Side-chain changes in a nanobody designed against YbaY

The nanobody covered a patch of strands and adjoining loops on YbaY, a putative lipoprotein from Halomonas, where nonpolar side chains lay among polar and charged ones. All structures and binding outcomes here were computed predictions, not measurements.

Target sequence: MLPFATYLVHGVLILGQEVASFSGATVRVYIEEVSRMDAPAEILAKESISDVHHQAGKASCLDFALRAGPVDPAAHYSVRAHVDLDNNGKLDPGDLVTVESYPVLTFGHPDHVTLHVRKVE

Starting nanobody: QVQLQESGGGLVQAGGSLRLSCAVSGSSLIPNWVGWYRQAPGKQREFVASIISSGSTDYRDSVKGRFTISRDNAKNTVYLQMNSLKPEDTAVYYCNAHFISVRDDYRIPNYWGQGTQVTVSS

Co-folded model of the target and the binder:
């Protein structure tokens, strides 16, 4: 892994049939350095996709790509997503977020992920 | 404080089996994600296998069919069953656990164990 290289991470965000309908949402996707409990995560890459819609009862997906670099080969990086239903940039109850870790980039992890989201309670 | 303790390493002949354990202590919470990694001398640490809290697994291609990751939530312990071991599996094996918090902001704190040595003789 070259220390100054730019990497392309691809993925799909799955919106399952169980996900309630919404319109006009902003989907925010991040690659973050995964931190210890006592430190904030550092964002390596960020993308936003506006005007996203979903119909309950149908499965749909949203393709995305992020350019990231440089990386620390000893660090963990993970992809997360936030479906921001009211477009306020905040994580609010009712929004959708990833609730699993999706490691990428270092330690031989892939550059492609399939993301699943759950409703914030 | 969360701590991870690996155990079950040792010396084994090629074709043999070992079972590694990763015990999580210092929290009653189940990790959202646990992964096994390995590092041979002079090489970079590499991903081996992972399991999420719901039980779904993933594997490095070179270990698929030989290694099985599993979990016992009652003991907060993750296992790596290693069968048909090869000399190239010789490494220190580490577990890594991720906990996801969404309370004030989205966080993924992670913790490493100290490692357990696996040596596969030809």
């Amino acid at each position: 892994m070259l220390p100054f290289a730019t990497y392309l991470v691809h993925g799909v965000l799955i919106l399952g049939q169980e996900v309630a309908s919404f319109s006009g949402a902003t989907v925010r996707v991040y690659i973050e350095e995964v931190s210890r409990m006592d430190a904030p995560a550092e964002i390596l890459a960020k993308e936003s996709i506006s005007d996203v819609h979903h119909q309950a009862g149908k499965a749909s997906c949203l393709d995305f790509a992020l350019r990231a670099g440089p990386v620390d080969p000893a660090a963990h990086y993970s992809v997360r997503a936030h479906v921001d239903l009211d477009n306020n940039g905040k994580l609010d109850p009712g929004d959708l977020v990833t609730v699993e870790s999706y490691p990428v980039l270092t330690f031989g992890h892939p550059d492609h992920v399939t993301l699943h989201v759950r409703k914030v309670e | 404080q969360v701590q991870l303790q690996e155990s079950g390493g040792g010396l084994v002949q090629a074709g043999g089996s070992l079972r590694l354990s990763c015990a999580v202590s210092g929290s009653s919470l189940i990790p959202n994600w646990v992964g096994w990694y390995r590092q041979a001398p002079g090489k970079q640490r590499e991903f081996v296998a992972s399991i999420i809290s719901s039980g779904s697994t993933d594997y490095r291609d070179s270990v698929k069919g030989r290694f099985t990751i599993s979990r016992d939530n009652a003991k907060n312990t993750v296992y790596l069953q290693m069968n048909s071991l090869k000399p190239e599996d010789t490494a220190v094996y580490y577990c890594n656990a991720h906990f996801i918090s969404v309370r004030d902001d989205y966080r993924i704190p992670n913790y490493w164990g100290q490692g357990t040595q696996v040596t596969v003789s030809s």

Numbering runs sequentially along each chain and follows no antibody scheme. Target residues are labelled as such, and all others belong to the nanobody. Each variant was compared with its parent sequence, the best design up to that point.

Trp33Tyr changed a CDR1 residue that rested against target Ser101 and Pro103. With this change applied, contact with the target was predicted to strengthen, and it was carried forward. Tyrosine kept both partners, while the Ser53 backbone gained a hydrogen bond to target Glu100 and Asn110 lost one to target Val34. The smaller ring may have let CDR2 settle closer.

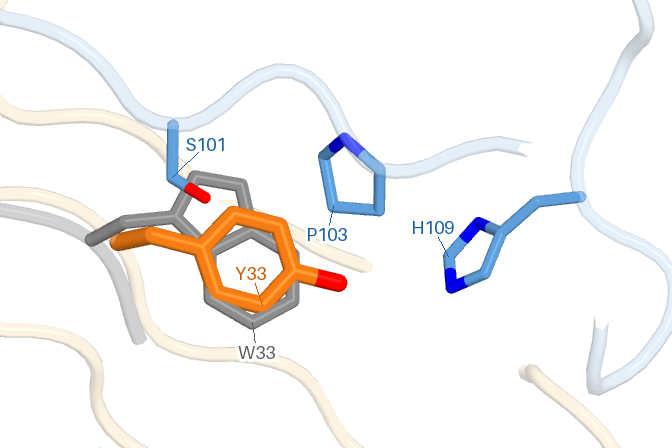
Trp33Tyr is shown with the old side chain gray, the new one orange, and target Ser101, Pro103 and His109 blue. These views use one predicted model apiece and draw its polar contacts as dashes; a bond that most other predictions lack is treated as absent in the text.

Asn32Lys/Tyr33His replaced that tyrosine along with an asparagine that hydrogen-bonded to the backbone of target Val99. After these changes, predicted affinity was far lower. The nanobody could not be placed reliably, and neither change could be blamed individually.

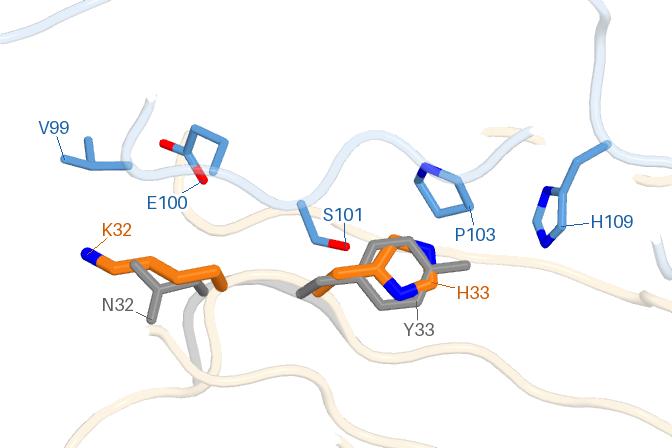
Asn32Lys/Tyr33His is shown with target Val99, Glu100, Ser101 and Pro103.

Tyr33Ala removed the ring lying against target Ser101 and Pro103. The modelled effect was a much looser hold, with no dependable binding arrangement. A methyl group was probably too small to cover the surface that either tyrosine or tryptophan had covered.

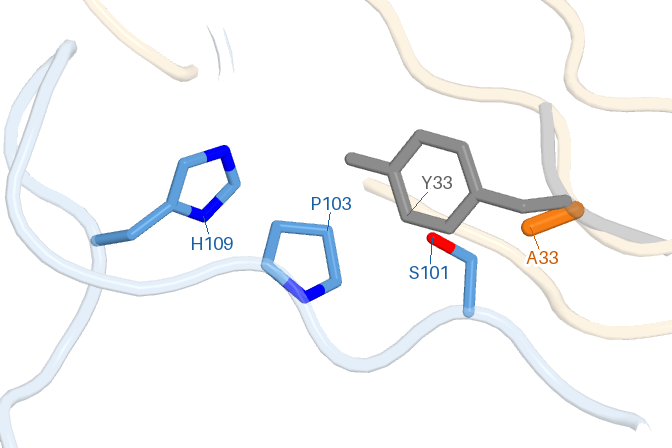
Tyr33Ala is overlaid on the parent pose beside target Ser101 and Pro103.

Tyr106Val altered a CDR3 residue that leaned on target Arg80 and hydrogen-bonded to target Thr98. With valine present, the hold was expected to loosen greatly. No trustworthy pose emerged, so contacts could not explain the loss.

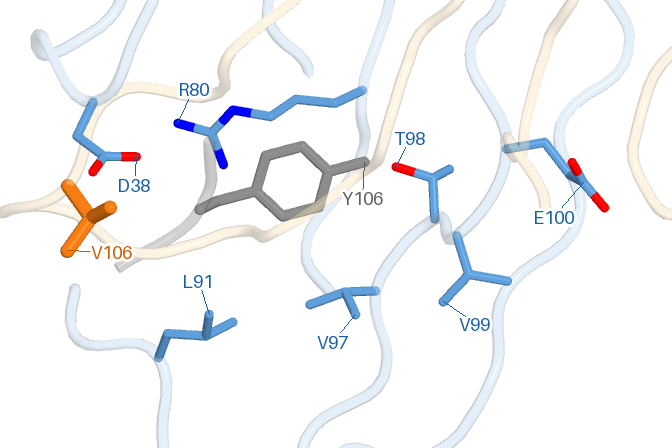
Tyr106Val is overlaid on the parent pose near target Arg80 and Thr98.

Tyr106Phe removed only the hydroxyl from the same tyrosine beside target Arg80 and Thr98. When it was applied, binding was predicted to persist about unchanged, and the parent sequence was kept. Phenylalanine touched target Arg80, Leu91 and Val97, so nonpolar contact may have offset the lost hydrogen bonds.

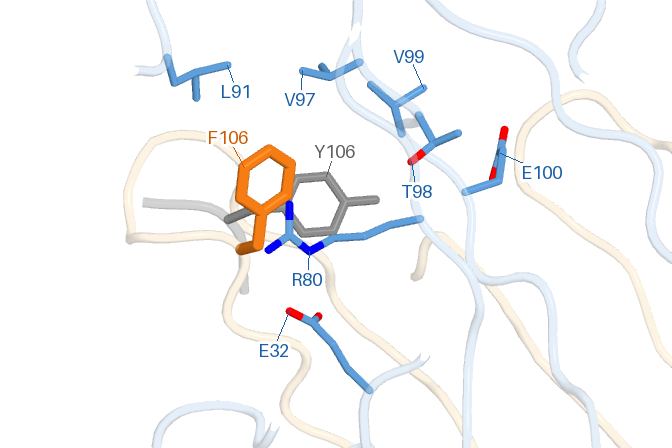
Tyr106Phe is shown among target Arg80, Leu91, Val97 and Thr98.

His98Asn replaced a CDR3 histidine that both touched and hydrogen-bonded to target Ser101. Afterwards, computed affinity was far lower, and the binding geometry was uncertain. Asparagine can also form hydrogen bonds, but it perhaps lacked the reach and packing surface of the imidazole ring.

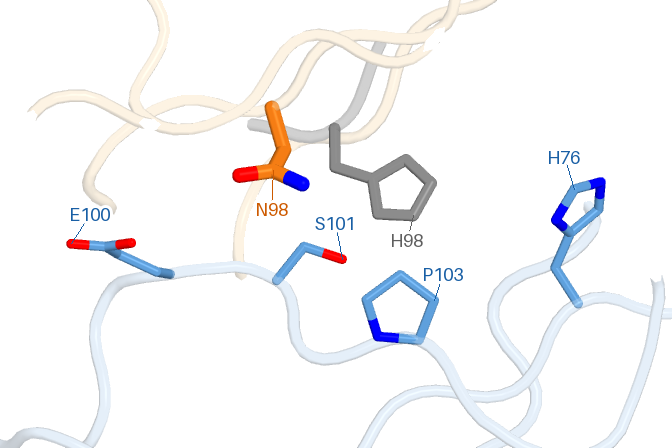
His98Asn is shown with target His76 and Ser101.

Asn96Ile/Ile100Thr changed an asparagine hydrogen-bonded to target His76 and an isoleucine lying against target Val99 and Glu100. The predicted result was a far looser hold, without a reliable placement. Losing a polar partner at one site or nonpolar bulk at the other could have been responsible.

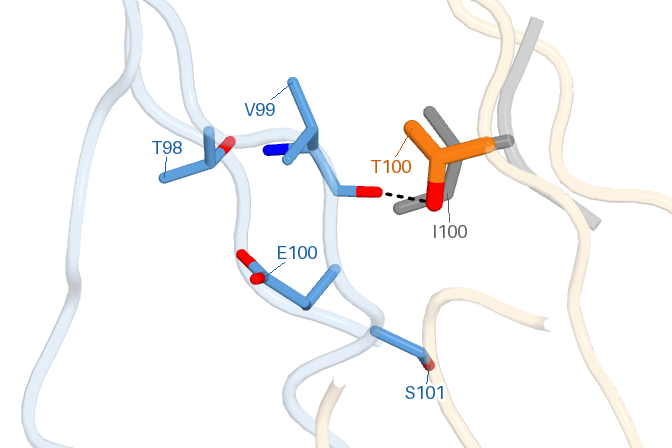
The Ile100Thr change is shown beside target Val99 and Glu100.

Tyr106Asn put a small amide in place of the ring that met target Arg80 and Thr98. With asparagine present, the hold was expected to stay about the same, and the parent sequence stood. Asn106 still touched target Arg80 but made no hydrogen bond to target Thr98. Neither ring nor hydroxyl therefore seemed essential, and valine may have fared badly because its branching near the backbone disturbed the loop.

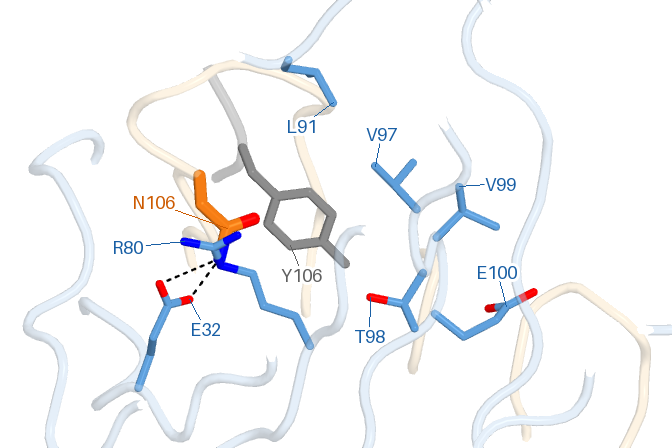
Tyr106Asn is shown near target Arg80, Leu91 and Thr98.

Tyr33Ser/Asn110Pro changed the ring on target Ser101 and Pro103 together with a CDR3 residue that touched target Val34 and shared a backbone hydrogen bond with target Ser35. With both applied, binding was predicted to weaken sharply, and no convincing complex was obtained. Serine lacks the ring and proline lacks a backbone amide hydrogen, so either might have contributed.

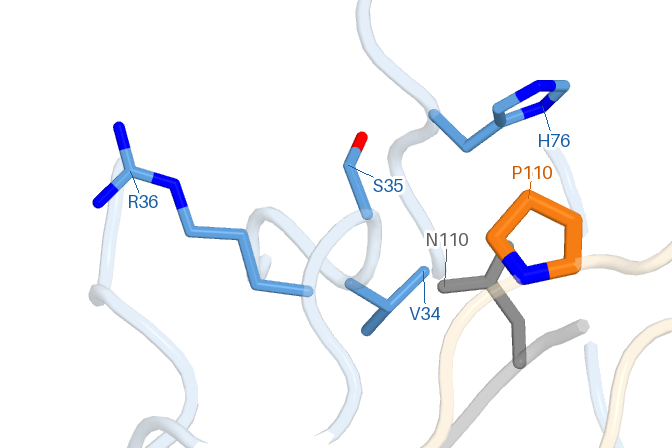
The Asn110Pro change is shown with target Val34, Ser35 and Arg36.

Ser53Asp/Tyr106Leu replaced a CDR2 serine hydrogen-bonded to target Glu100 and the tyrosine beside target Arg80 and Thr98. After this pair, modelled affinity was much lower, and the pose was unresolved. Repulsion between aspartate and target Glu100 was plausible, although leucine was never examined alone.

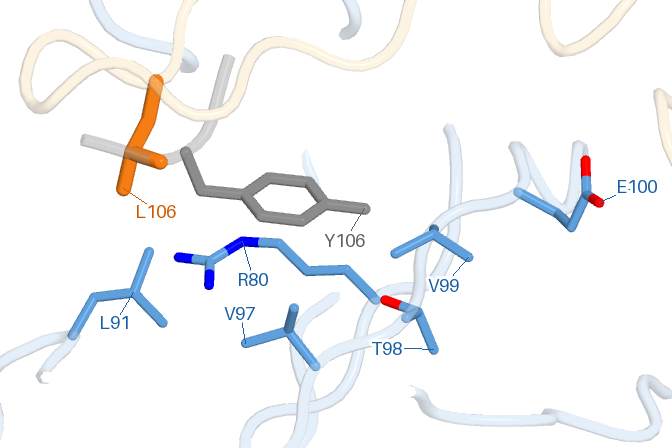
The Tyr106Leu change is overlaid on the parent pose near target Arg80 and Thr98.

Ser53Gly/Arg107Asn removed the serine side chain facing target Glu100 and shortened a CDR3 arginine that lay against target Asp38 and hydrogen-bonded to its backbone. The computed effect was a looser hold. No reliable geometry was available, but either change could have cost a polar contact.

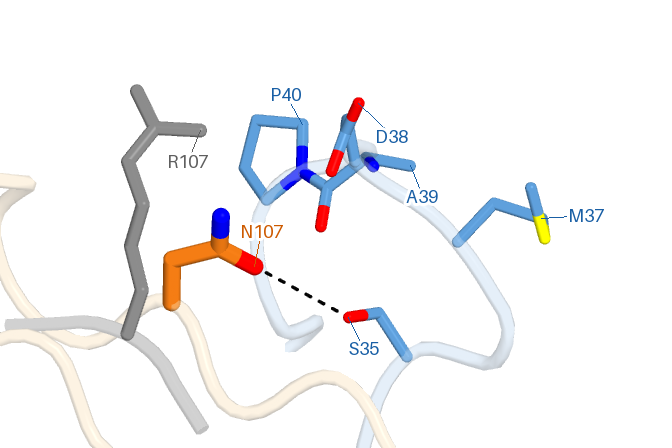
The Arg107Asn change is shown with target Ser35, Met37 and Asp38.

Ile108Leu/Asn110Leu changed CDR3 residues that both touched target Val34, the latter also bonding to the backbone of target Ser35. With the leucines present, the hold was expected to tighten, and this variant became the parent sequence. The pose shifted, leaving Leu108 without a consistent partner, while Leu110 lay against target Val34, Ser35 and His76 and formed a backbone hydrogen bond with target Val34. Arg107 gained a salt bridge to target Glu32, although Tyr37 and Trp112 lost contact with target His76. Broader packing at position 110 may have helped, but the changes were not separated.

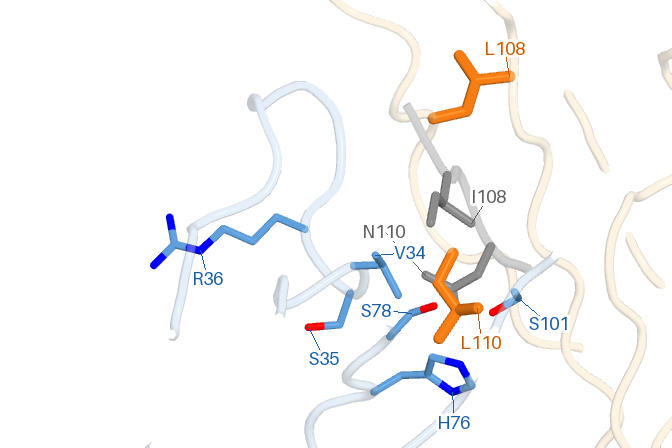
Ile108Leu/Asn110Leu is shown with target Val34, Ser35, His76 and Ser101.

Pro109Thr replaced the proline between those leucines, which rested on target Met37. When it was applied, contact with the target was predicted to strengthen greatly, and the change was carried forward. Threonine reached target Arg36 as well as Met37. Tyr37, Asn96 and His98 gained contact with target His76, whereas Tyr33 lost it. Releasing the proline's backbone constraint may have let CDR3 fit the surface more closely.

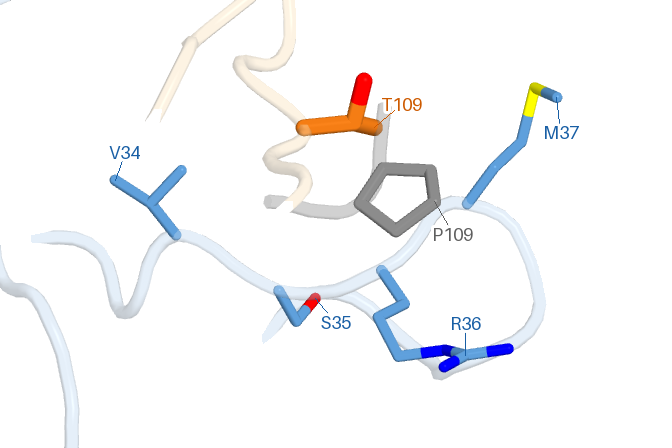
Pro109Thr is shown beside target Arg36 and Met37.

Leu110Met exchanged the leucine touching target Val34, Ser35 and His76 for an unbranched side chain. After this change, predicted affinity was about the same, and leucine was retained. Methionine no longer touched target His76 but kept the other partners and the backbone bond to target Ser35, suggesting that similar nonpolar bulk sufficed.

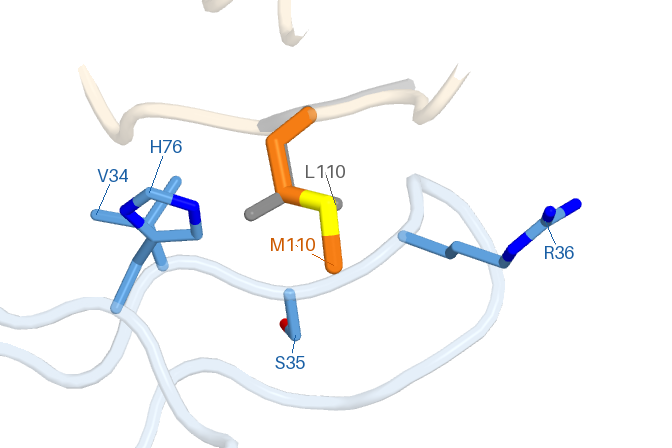
Leu110Met is shown with target Val34, Ser35 and His76.

Leu108Lys introduced a charge at a residue that by then lay against target Val34 and Ser101. The modelled effect was a far looser hold. Lysine still touched target Val34 and formed a salt bridge with target Glu32, but Asn96 lost its hydrogen bond and packing with target His76, and His98 parted from target Val34. The ion pair apparently did not repay those losses or the likely cost of partly burying a charge.

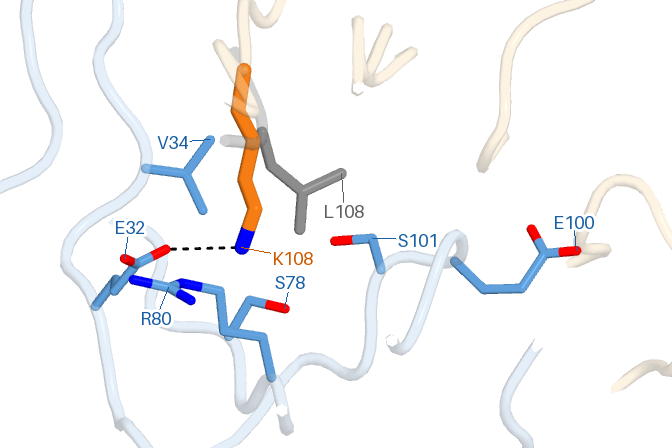
Leu108Lys is shown with target Glu32, Val34 and Ser101.

Leu110Ala trimmed the side chain that met target Val34, Ser35 and His76. With alanine present, the hold was expected to loosen, and the parent sequence was kept. The backbone bond to target Ser35 survived, but packing there shrank to target Val34 alone, and Phe47 no longer rested against target Phe107. Side-chain bulk thus seemed to add to what the backbone supplied.

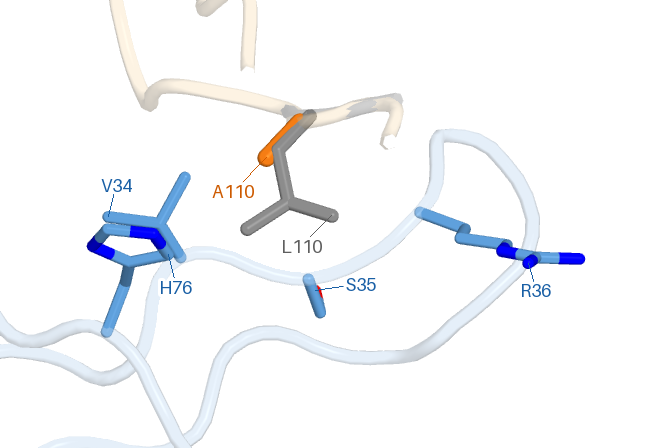
Leu110Ala is shown with target Val34, Ser35 and His76.

The best design overall carried Trp33Tyr/Ile108Leu/Pro109Thr/Asn110Leu and was predicted to bind far better than the starting nanobody.

Final sequence: QVQLQESGGGLVQAGGSLRLSCAVSGSSLIPNYVGWYRQAPGKQREFVASIISSGSTDYRDSVKGRFTISRDNAKNTVYLQMNSLKPEDTAVYYCNAHFISVRDDYRLTLYWGQGTQVTVSS

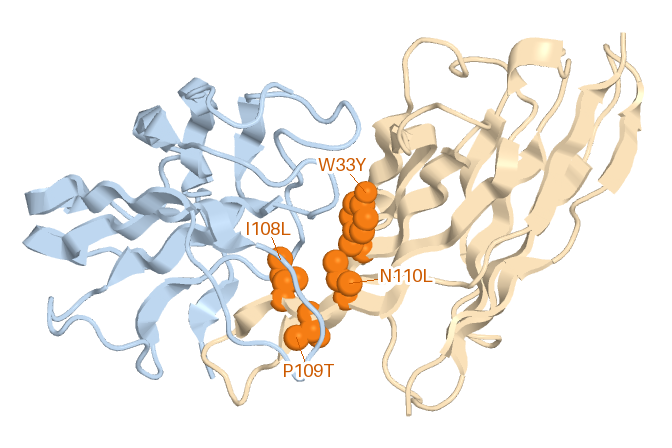
The final complex is shown with the target pale blue, the nanobody pale orange, and side chains differing from the start as orange spheres.

Taken together, the predictions favored tyrosine at position 33 against target Ser101 and Pro103, histidine at 98 between target His76 and Ser101, and a CDR3 that followed the target loop from Val34 to Met37. In that segment they preferred leucine to lysine at 108, threonine to proline at 109, and leucine or methionine at 110. Position 106 accepted tyrosine, phenylalanine or asparagine, at least before the pose shifted. Asn32, Ser53, Asn96 and Arg107 supplied hydrogen bonds and Ile100 supplied nonpolar contact, though each was changed only in combination. Framework residues Tyr37, Arg45, Phe47 and Trp112 covered the patch formed by target His76, Phe107 and His109 and were never varied. The predictions argued against alanine at 33 or 110, asparagine at 98, valine at 106, and lysine at 108, even though it gained a salt bridge.